# A minibinder against a GyrI-like domain-containing protein

The target was a GyrI-like domain-containing protein from an unclassified Rhodoblastus.

Target sequence: MLEAMEIVDMADFDVALIPVEVEAARIRDVMGSTLAELRAAVAAQGIAADGPWLTHHWRQPGEKFLFDLCLPTPRPVAATGRIRPGVISAARIARCHYVGDYSGLPGAWTAFSSWVAAQGVKTRADFWEIYLCGPASGLPPQEWRTELVKPLD

Starting binder sequence: DDEEEEELEALLEKLYNKLMQVFYDFMENGEEGKEFENDEEFKEYVREIVREWREVLRRLERRRRRRR

Structure prediction before any mutation:
Amino acid sequence: MLEAMEIVDMADFDVALIPVEVEAARIRDVMGSTLAELRAAVAAQGIAADGPWLTHHWRQPGEKFLFDLCLPTPRPVAATGRIRPGVISAARIARCHYVGDYSGLPGAWTAFSSWVAAQGVKTRADFWEIYLCGPASGLPPQEWRTELVKPLD
Amino acid sequence: DDEEEEELEALLEKLYNKLMQVFYDFMENGEEGKEFENDEEFKEYVREIVREWREVLRRLERRRRRRR
């Protein structure tokens, strides 16, 4: 179920991130405990990062997945191991919420992309998903909530 | 517009969606919730998607060149 499709201005925000570039067939080899690693590293620096995590995909996948696994932070982290400070830059964006399990996300992107195209705007190649409520919530999958974001030109 | 080019573009989007579903299946089910009996079976499934994606791209590029 898609909700709240809109075009808005988004401000900059700091993230702690782990960059992922991996052949598509190896995605499970890389994704293991990556989020837990990121959370632990941020906490070890004394930074409270209680917000939802997100994935920032630089383009649609093909031979490789190419994305940053991100955790919003109130201030920049120090780089350590594969954790890096980053900024999700200010942009005009299209956004919506998808409510449901993750099997519905491809269809949600198709419907959302059709809506964005109907607005007559130019879009960038990148996109992100913000996992407002997911498997870790303990809620039923039909109650999960993912924010879909498409930056505009 | 050429109907064949439109069909190839739709197939390409379907293949992108299959790749994203691979990513989502992991996020939803973790390492334990596989529909594949072993890691090699999973990797071959994904490699087949990528092979098909390459072929669709090749056909689309060749058709666009012939139109120039």
């Amino acid at each position: 179920m898609l909700e709240a499709m809109e075009i808005v201005d988004m401000a900059d925000f700091d993230v702690a991130l782990i960059p992922v570039e991996v052949e598509a067939a190896r995605i499970r080899d890389v994704m293991g405990s990556t989020l837990a690693e990121l959370r632990a590293a941020v906490a070890a620096q004394g930074i409270a990062a209680d917000g939802p995590w997100l994935t920032h995909h630089w383009r649609q996948p093909g031979e490789k997945f190419l994305f940053d696994l991100c955790l919003p932070t109130p201030r920049p982290v120090a780089a350590t191991g594969r954790i890096r400070p980053g900024v999700i830059s200010a942009a005009r964006i299209a956004r919506c919420h998808y409510v449901g399990d993750y099997s519905g996300l491809p269809g949600a992107w198709t419907a959302f992309s059709s809506w964005v195209a109907a607005q007559g705007v130019k879009t960038r190649a990148d996109f992100w998903e913000i996992y407002l409520c997911g498997p870790a919530s303990g809620l039923p999958p039909q109650e999960w909530r993912t924010e879909l974001v498409k930056p505009l030109d | 517009d050429d109907e064949e080019e439109e069909e190839l573009e739709a197939l390409l989007e379907k293949l992108y969606n299959k790749l994203m579903q691979v990513f989502y299946d992991f996020m939803e089910n973790g390492e334990e919730g596989k529909e594949f009996e072993n890691d090699e079976e999973f990797k071959e499934y994904v490699r087949e998607i990528v092979r098909e994606w390459r072929e669709v791209l090749r056909r689309l590029e060749r058709r666009r060149r012939r139109r120039r």

All structures and effects described here come from a prediction model, not from measurement, and may not reflect real binding.

## The middle of the binder's first helix

Trial 1 combined p.Phe23Val, p.Glu28Val, p.Lys34Asp and p.Arg47Ile, which greatly reduced predicted affinity. The starting binder remained the working design. Its Phe23, in the first helix, lay against target Ile27, Met31, His57, Phe65 and Phe67, whereas valine reached only Met31 and Phe67. Val28 also lost a hydrogen bond to the backbone of target Tyr102. An underfilled pocket seemed a likely cost, though simultaneous changes cannot be judged separately.

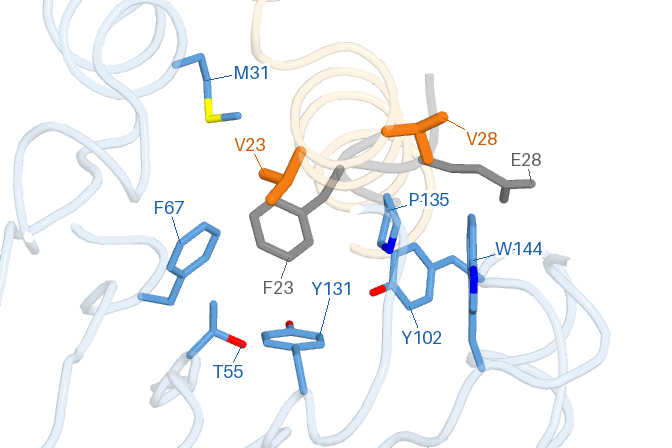
Changes p.Phe23Val and p.Glu28Val near target Met31, Phe67, Tyr102 and Trp144, with old side chains gray, new ones orange and target residues blue. Dashes in these pictures mark polar contacts in a single prediction; some don't hold up in repeat predictions, and the text doesn't count them.

In trial 2, with p.Leu19Val, p.Lys43Arg, p.Arg47Ile and p.Arg54Lys, the binder was predicted to grip much worse. Val19 traded target Gly62 for Phe65 beside the Pro61 loop. Both second-helix salt bridges, to target Asp29 and Glu63, survived, but Arg43 approached the like-charged target Arg26. That repulsion and valine's weak helix-forming tendency may both have contributed.

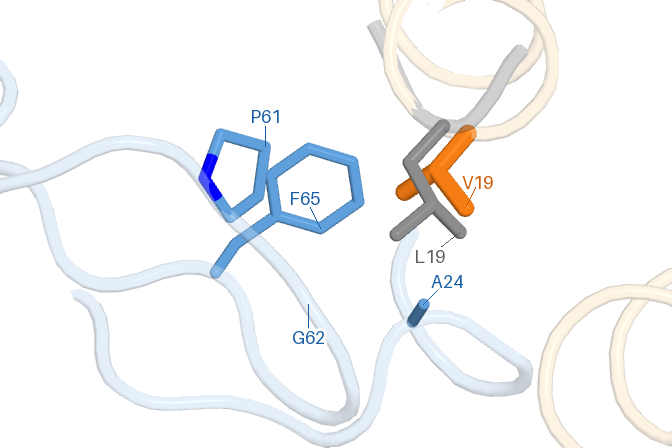
Change p.Leu19Val beside target Pro61, Gly62 and Phe65.

Trial 3 introduced p.Asn17Ala, p.Leu19Tyr, p.Arg47Lys and p.Val50Asn, and the modelled complex was about as tight as the working design's. Tyr19 extended to target Ala24, Glu63 and Phe65, while Ala17 nearly let go of target Pro106. There was evidently room for a ring at position 19, but the set brought no net gain and was not kept.

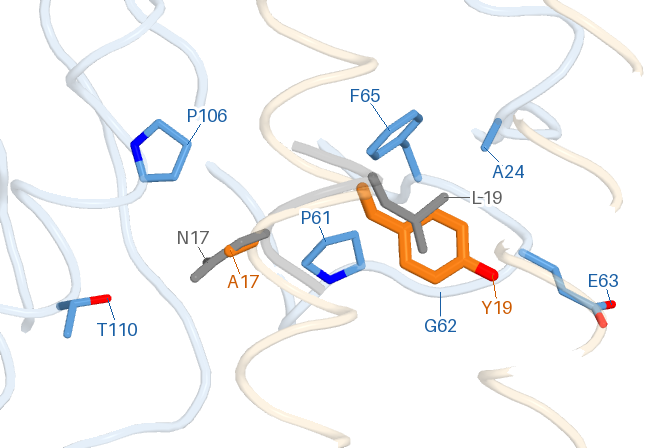
Changes p.Leu19Tyr and p.Asn17Ala with target Pro61, Glu63, Phe65 and Pro106.

Given p.Met20Glu, p.Gln21Glu, p.Glu28Val and p.Arg54Ser in trial 4, predicted binding dropped. Binder Met20 had touched target Pro61 and Phe127, and glutamate lost the aromatic partner. Val28 made no lasting contact, and Ser54 gave up the salt bridge to target Glu63. The loss could have come from any of these sites.

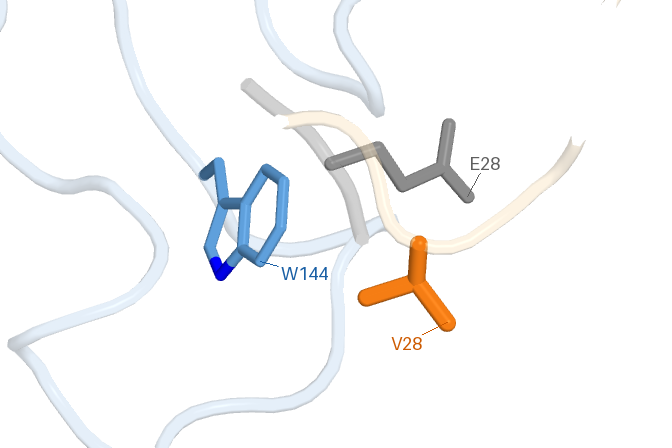
Change p.Glu28Val near target Trp144, with the old binder laid onto the new pose.

Trial 5 put p.Val22Ser, p.Phe23Ile, p.Asp39Tyr and p.Arg47Tyr into the binder, severely compromising expected affinity. The model could not place this variant reliably, so its contacts were unknown. As in trial 1, a smaller, branched side chain had replaced binder Phe23, suggesting that the target's aromatic pocket favored a ring.

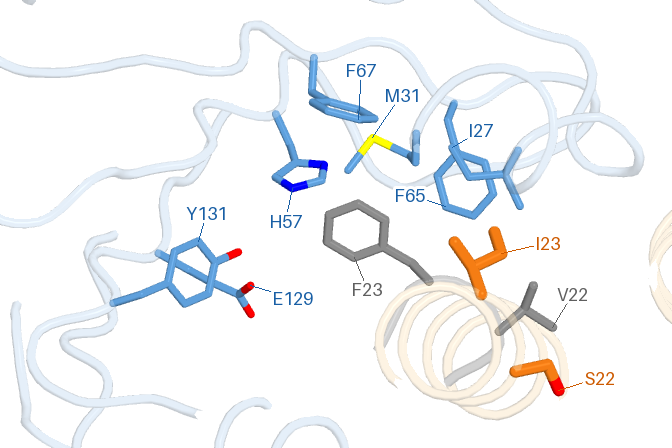
Changes p.Phe23Ile and p.Val22Ser near target Ile27, His57, Phe65 and Phe67, with the variant laid onto the earlier design's pose.

With p.Leu15Phe, p.Met20Arg, p.Tyr45Phe and p.Arg47Lys, trial 6 was predicted to rank far below the working design. Binder positions 15 and 45 stayed off the target. Arg20 gained a hydrogen bond to target Gln60 and touched Trp109, but left Phe127. A charged group may have suited this largely nonpolar spot less well than methionine.

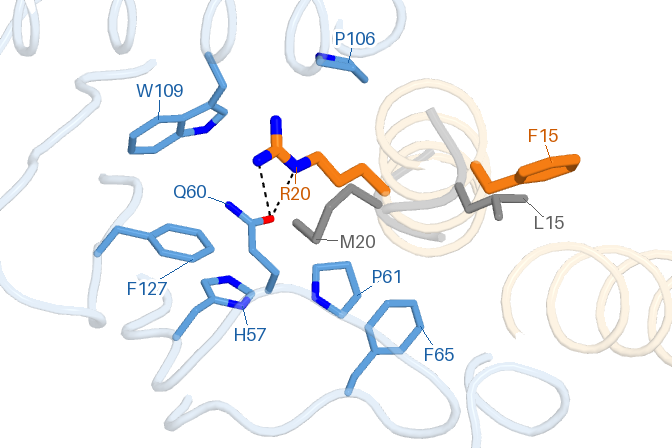
Changes p.Met20Arg and p.Leu15Phe, shown with target Gln60, Pro61, Trp109 and Phe127.

## The target's Asp101 to Thr110 stretch and its neighbors

Trial 7 combined p.Met27Ile, p.Glu28Lys, p.Trp53His and p.Arg67Lys, which enhanced predicted affinity. Late in the first helix, binder Glu28 had sat close to the equally negative target Asp101. Lysine turned that repulsion into a salt bridge while resting on target Tyr102 and Trp144. This was the most plausible gain, since binder Ile27 and His53 touched less than their predecessors and Lys67 stayed off the target. All four changes entered the working design.

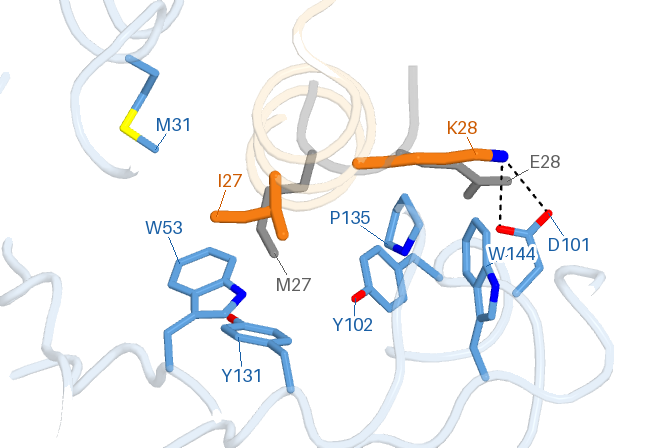
Changes p.Glu28Lys and p.Met27Ile with target Trp53, Asp101, Tyr102 and Trp144.

In trial 8, with p.Met20Arg, p.Glu32Asn, p.Tyr45Phe and p.Lys67Arg, the modelled grip was weaker. Arg20 again exchanged target Phe127 for Gln60 and Trp109, while the other changed positions neither gained nor lost partners. This strengthened the suspicion against arginine here, although p.Tyr45Phe had also accompanied it in trial 6.

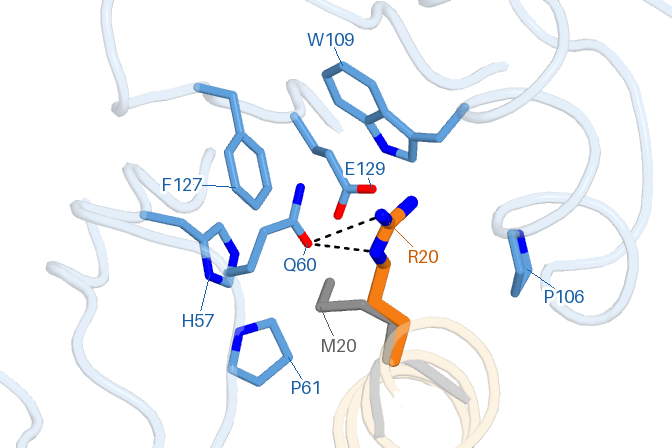
Change p.Met20Arg among target Gln60, Pro61, Trp109 and Phe127.

Trial 9 introduced p.Glu13Ile, p.Tyr24Phe, p.Glu37Lys and p.Arg47Lys, and the complex was predicted to hold about as tightly as before. Without a hydroxyl, Phe24 lost the hydrogen bond to target Glu129, but it added contact with Trp109. Ile13 lost a hydrogen bond to target Thr110, and binder Asn17 gained one. These exchanges may have balanced out, and the working design stayed unchanged.

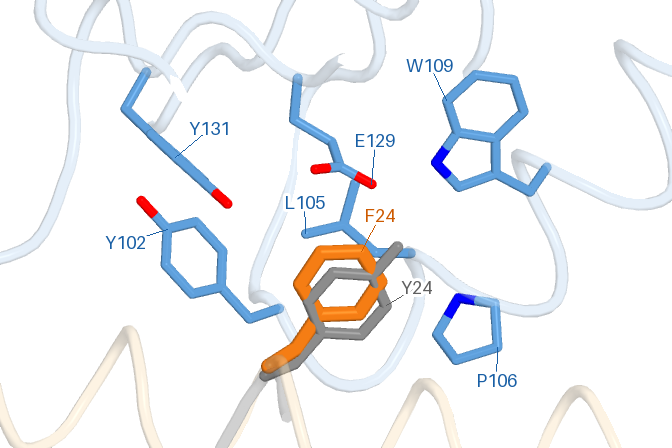
Change p.Tyr24Phe beside target Leu105, Pro106, Trp109 and Glu129.

Given p.Asn17Lys, p.Phe42Leu, p.Lys43Glu and p.Arg54Lys in trial 10, computed binding fell. Lys17 hydrogen-bonded to target Thr110, and Glu43 swapped a salt bridge with target Asp29 for one with Arg28. In the second helix, Phe42 had covered target Ile27 and Arg28, but leucine only grazed the latter. The new polar contacts perhaps could not repay that lost packing.

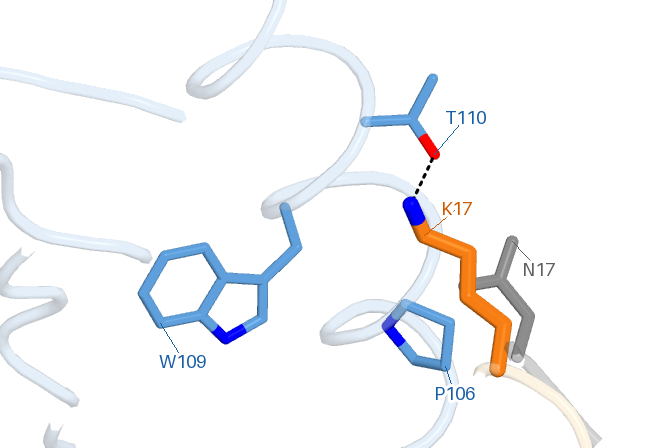
Change p.Asn17Lys near target Pro106, Trp109 and Thr110.

Trial 11 brought in p.Asn17Leu, p.Gln21Glu, p.Ile27Thr and p.Arg47Lys, leaving predicted affinity badly compromised. Thr27 moved off target Trp53 toward Tyr102 and Pro135, and the unchanged binder Met20 lost target Pro61 and Phe127. A small polar residue probably served the aromatic surroundings of position 27 poorly.

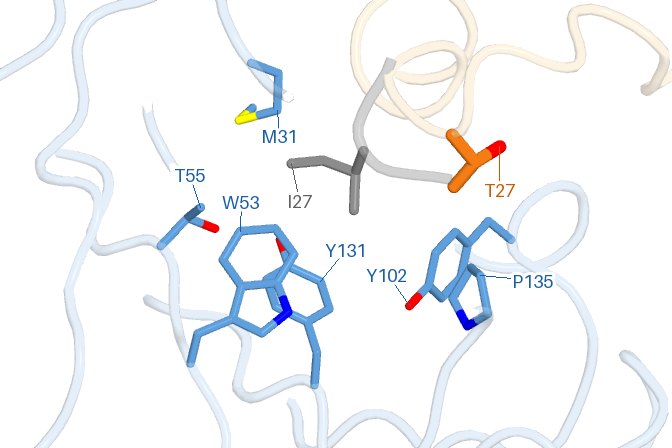
Change p.Ile27Thr among target Trp53, Tyr102, Tyr131 and Pro135.

## The target's Glu129 and the surrounding surface

With p.Tyr16Gln, p.Tyr24Gln, p.Phe26Val and p.Glu32Leu, trial 12 ranked above the working design in predicted binding. Gln24 kept the hydrogen bond to target Glu129 with less bulk, and Val26 shifted from target Ile27 to Arg28 and Met31. Leu32 offered target Pro135 a nonpolar partner, while Gln16 kept target Gln60 but lost Pro61. Binder Leu19 and Met20 now reached target Phe65 and His57, respectively, suggesting that smaller side chains let the helix settle better. The whole set was carried forward.

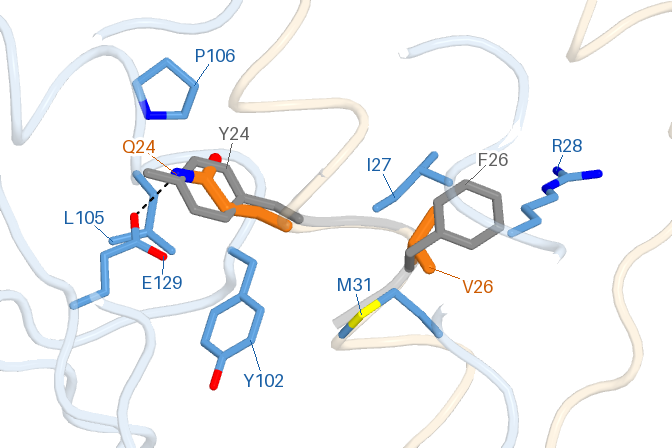
Changes p.Tyr24Gln and p.Phe26Val with target Arg28, Met31, Tyr102 and Glu129.

Trial 13 combined p.Gln16Met, p.Leu19Ile, p.Gln21Glu and p.Asp39Glu, which sharply reduced expected affinity. No trustworthy bound arrangement emerged, so any explanation was tentative. Binder Gln21 had hydrogen-bonded to the backbone of target Tyr102, and glutamate lacks its amide donor. Ile19, like the earlier valine, branches next to the backbone and may have fitted the helix poorly.

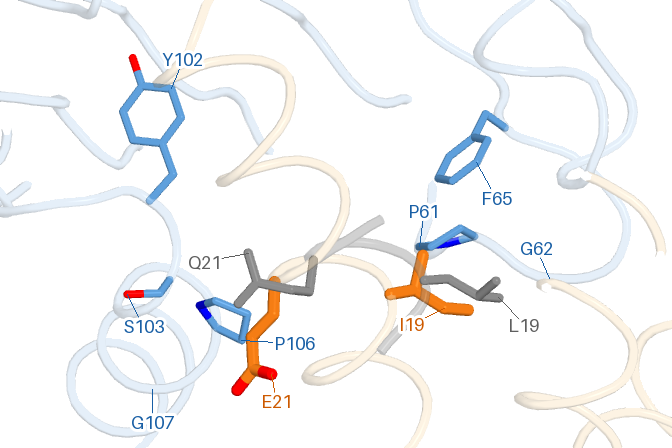
Changes p.Leu19Ile and p.Gln21Glu near target Pro61, Phe65, Tyr102 and Ser103, with the variant laid onto the earlier design's pose.

In trial 14, with p.Gln24Ile, p.Leu32Met, p.Phe42Val and p.Val46Tyr, the binder was expected to grip far worse. Ile24 lost target Glu129 entirely, Val42 lost target Ile27, and binder Met20 left target His57 and Phe127. Trial 9 had tolerated losing the hydrogen bond at position 24, so the wider loss of packing seemed the better explanation.

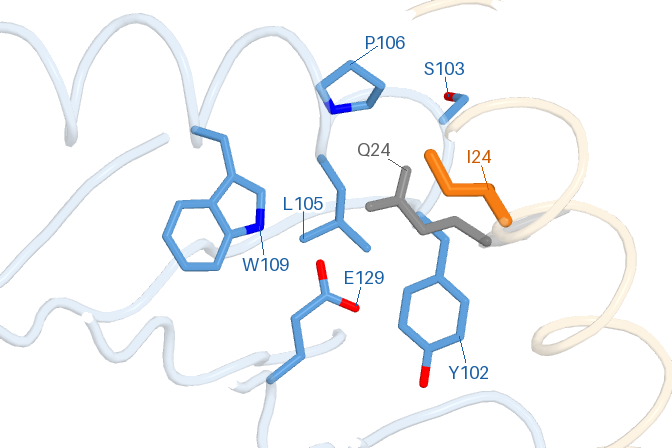
Change p.Gln24Ile beside target Tyr102, Leu105, Pro106 and Glu129.

Trial 15 introduced p.Met20Leu, p.Lys28Glu, p.Glu31Pro and p.Asp39Gln, and the modelled complex was looser than the working design's. Glu28 restored the repulsion with target Asp101, and Gln39 lost a salt bridge to target Arg28. Leu20 kept target Phe127 but lost His57 and Pro61. Pro31 left target Trp53 and Pro135, and may have disturbed the end of the first helix.

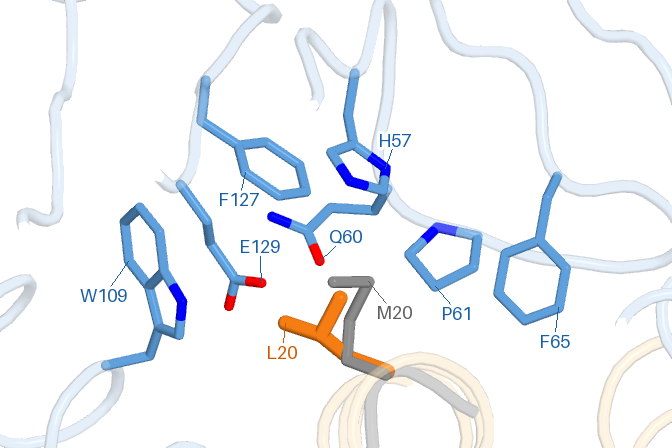
Change p.Met20Leu among target His57, Pro61, Trp109 and Phe127.

Given p.Leu15Tyr, p.Gln16Glu, p.Gln24Arg and p.Lys28Glu in trial 16, predicted binding declined. Arg24 formed a salt bridge with target Glu129, but Glu28 forfeited the one with target Asp101. Tyr15 stayed off the target and Glu16 still touched target Gln60. The two bridges were apparently not an even trade.

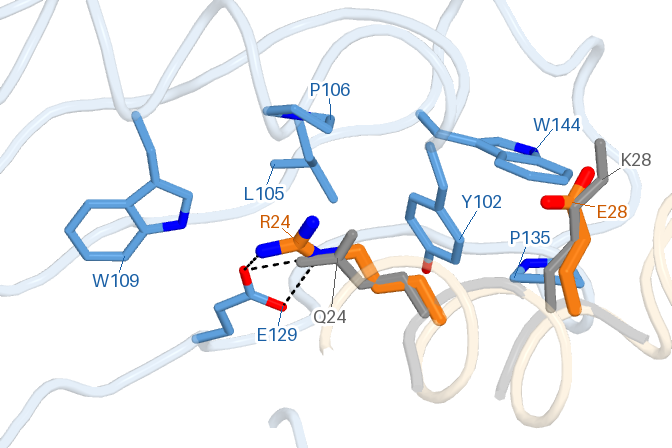
Changes p.Gln24Arg and p.Lys28Glu with target Tyr102, Glu129 and Trp144.

Trial 17 placed p.Gln16Met, p.Gln24Lys, p.Phe42Tyr and p.His53Thr in the binder, and computed affinity was heavily compromised. Lys24 also paired with target Glu129, but lost Tyr102. Tyr42 left target Ile27, Thr53 left target Gly62, and Met16 only brushed the target. Again a salt bridge at position 24 seemed insufficient, perhaps because stripping water from charged groups is costly.

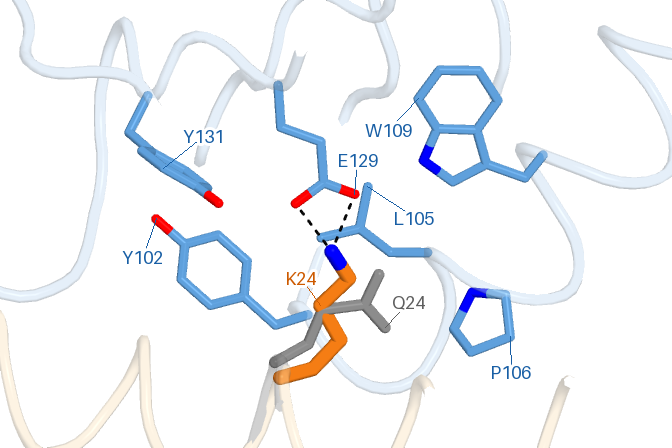
Change p.Gln24Lys near target Tyr102, Leu105 and Glu129.

With p.Gln16Tyr, p.Gln24Tyr, p.Ile27Met and p.Lys28Arg, trial 18 was predicted to rank well below the working design. The first three restored starting residues and their old contacts, but binder Asn17, Leu19 and Met20 lost target Thr110, Phe65 and His57, respectively. Arg28 kept the salt bridge to target Asp101 but left Tyr102 and Pro135. Added bulk may have reversed the settling inferred in trial 12.

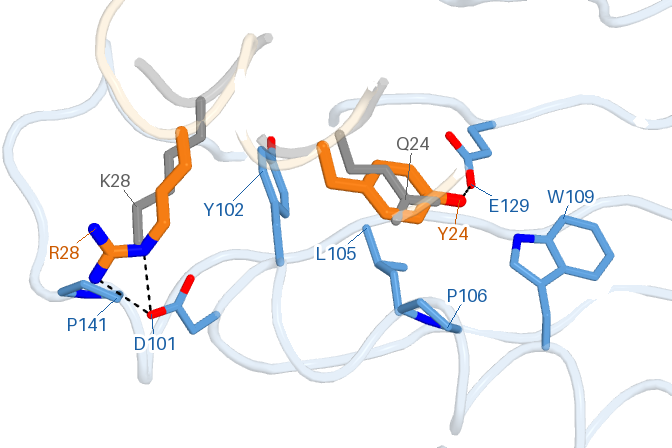
Changes p.Gln24Tyr and p.Lys28Arg with target Asp101, Tyr102, Pro106 and Glu129.

Trial 19 combined p.Met20Phe, p.Gln21Leu, p.Lys28Arg and p.Glu31Ile, which greatly lowered predicted affinity. Phe20 gained target Trp109 and Glu129 but lost His57. Leu21 could not hydrogen-bond to target Tyr102, Arg28 touched target Asp101 without a salt bridge, and Ile31 drifted off the target. Extra nonpolar surface apparently did not replace those specific interactions.

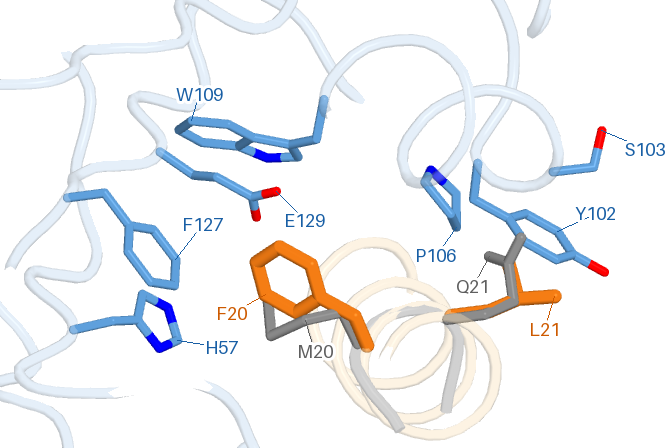
Changes p.Met20Phe and p.Gln21Leu with target His57, Tyr102, Trp109 and Phe127.

## The interface as a whole

The best design was that of trial 12, which also carried the changes of trial 7. It was predicted to bind far better than the starting design, and its interface was modelled with confidence.

Final binder sequence: DDEEEEELEALLEKLQNKLMQVFQDVIKNGELGKEFENDEEFKEYVREIVREHREVLRRLERRRRRKR

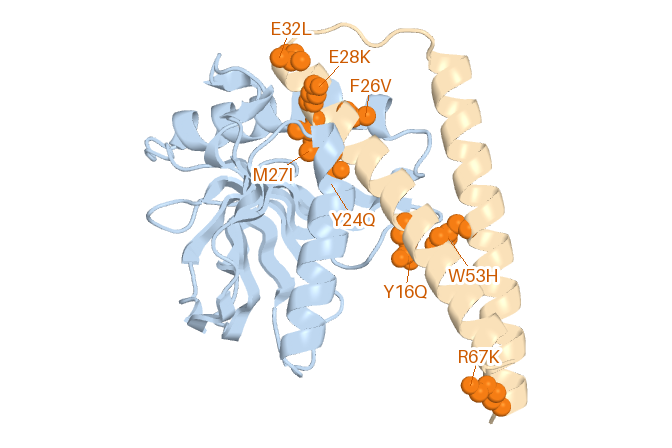
The final complex, with the target pale blue, the binder pale orange and side chains that differ from the start as orange spheres.

Because changes always came in groups, each preference below remained an inference. The predictions favored a nonpolar core on the binder's first helix: Phe23 in the pocket around target His57, Phe65 and Phe67, flexible Met20 against target Pro61 and Phe127, and Ile27 against target Trp53 and Tyr131. Binder position 19 accepted leucine or tyrosine.

Around that core, they favored Lys28 facing target Asp101, Gln21 bonding to the backbone of target Tyr102, and neutral Gln24 bonding to target Glu129, alongside the less bulky Gln16 and Val26 and the nonpolar Leu32. On the second helix, the best design retained Phe42 over target Ile27 and Arg28, with Asp39, Lys43 and Arg54 forming salt bridges to target Arg28, Asp29 and Glu63, respectively.

The predictions argued against valine or isoleucine at binder positions 19 and 23, any tested replacement of Met20, Gln21 or Phe42, a positive charge at 24, and glutamate, valine or even arginine at 28.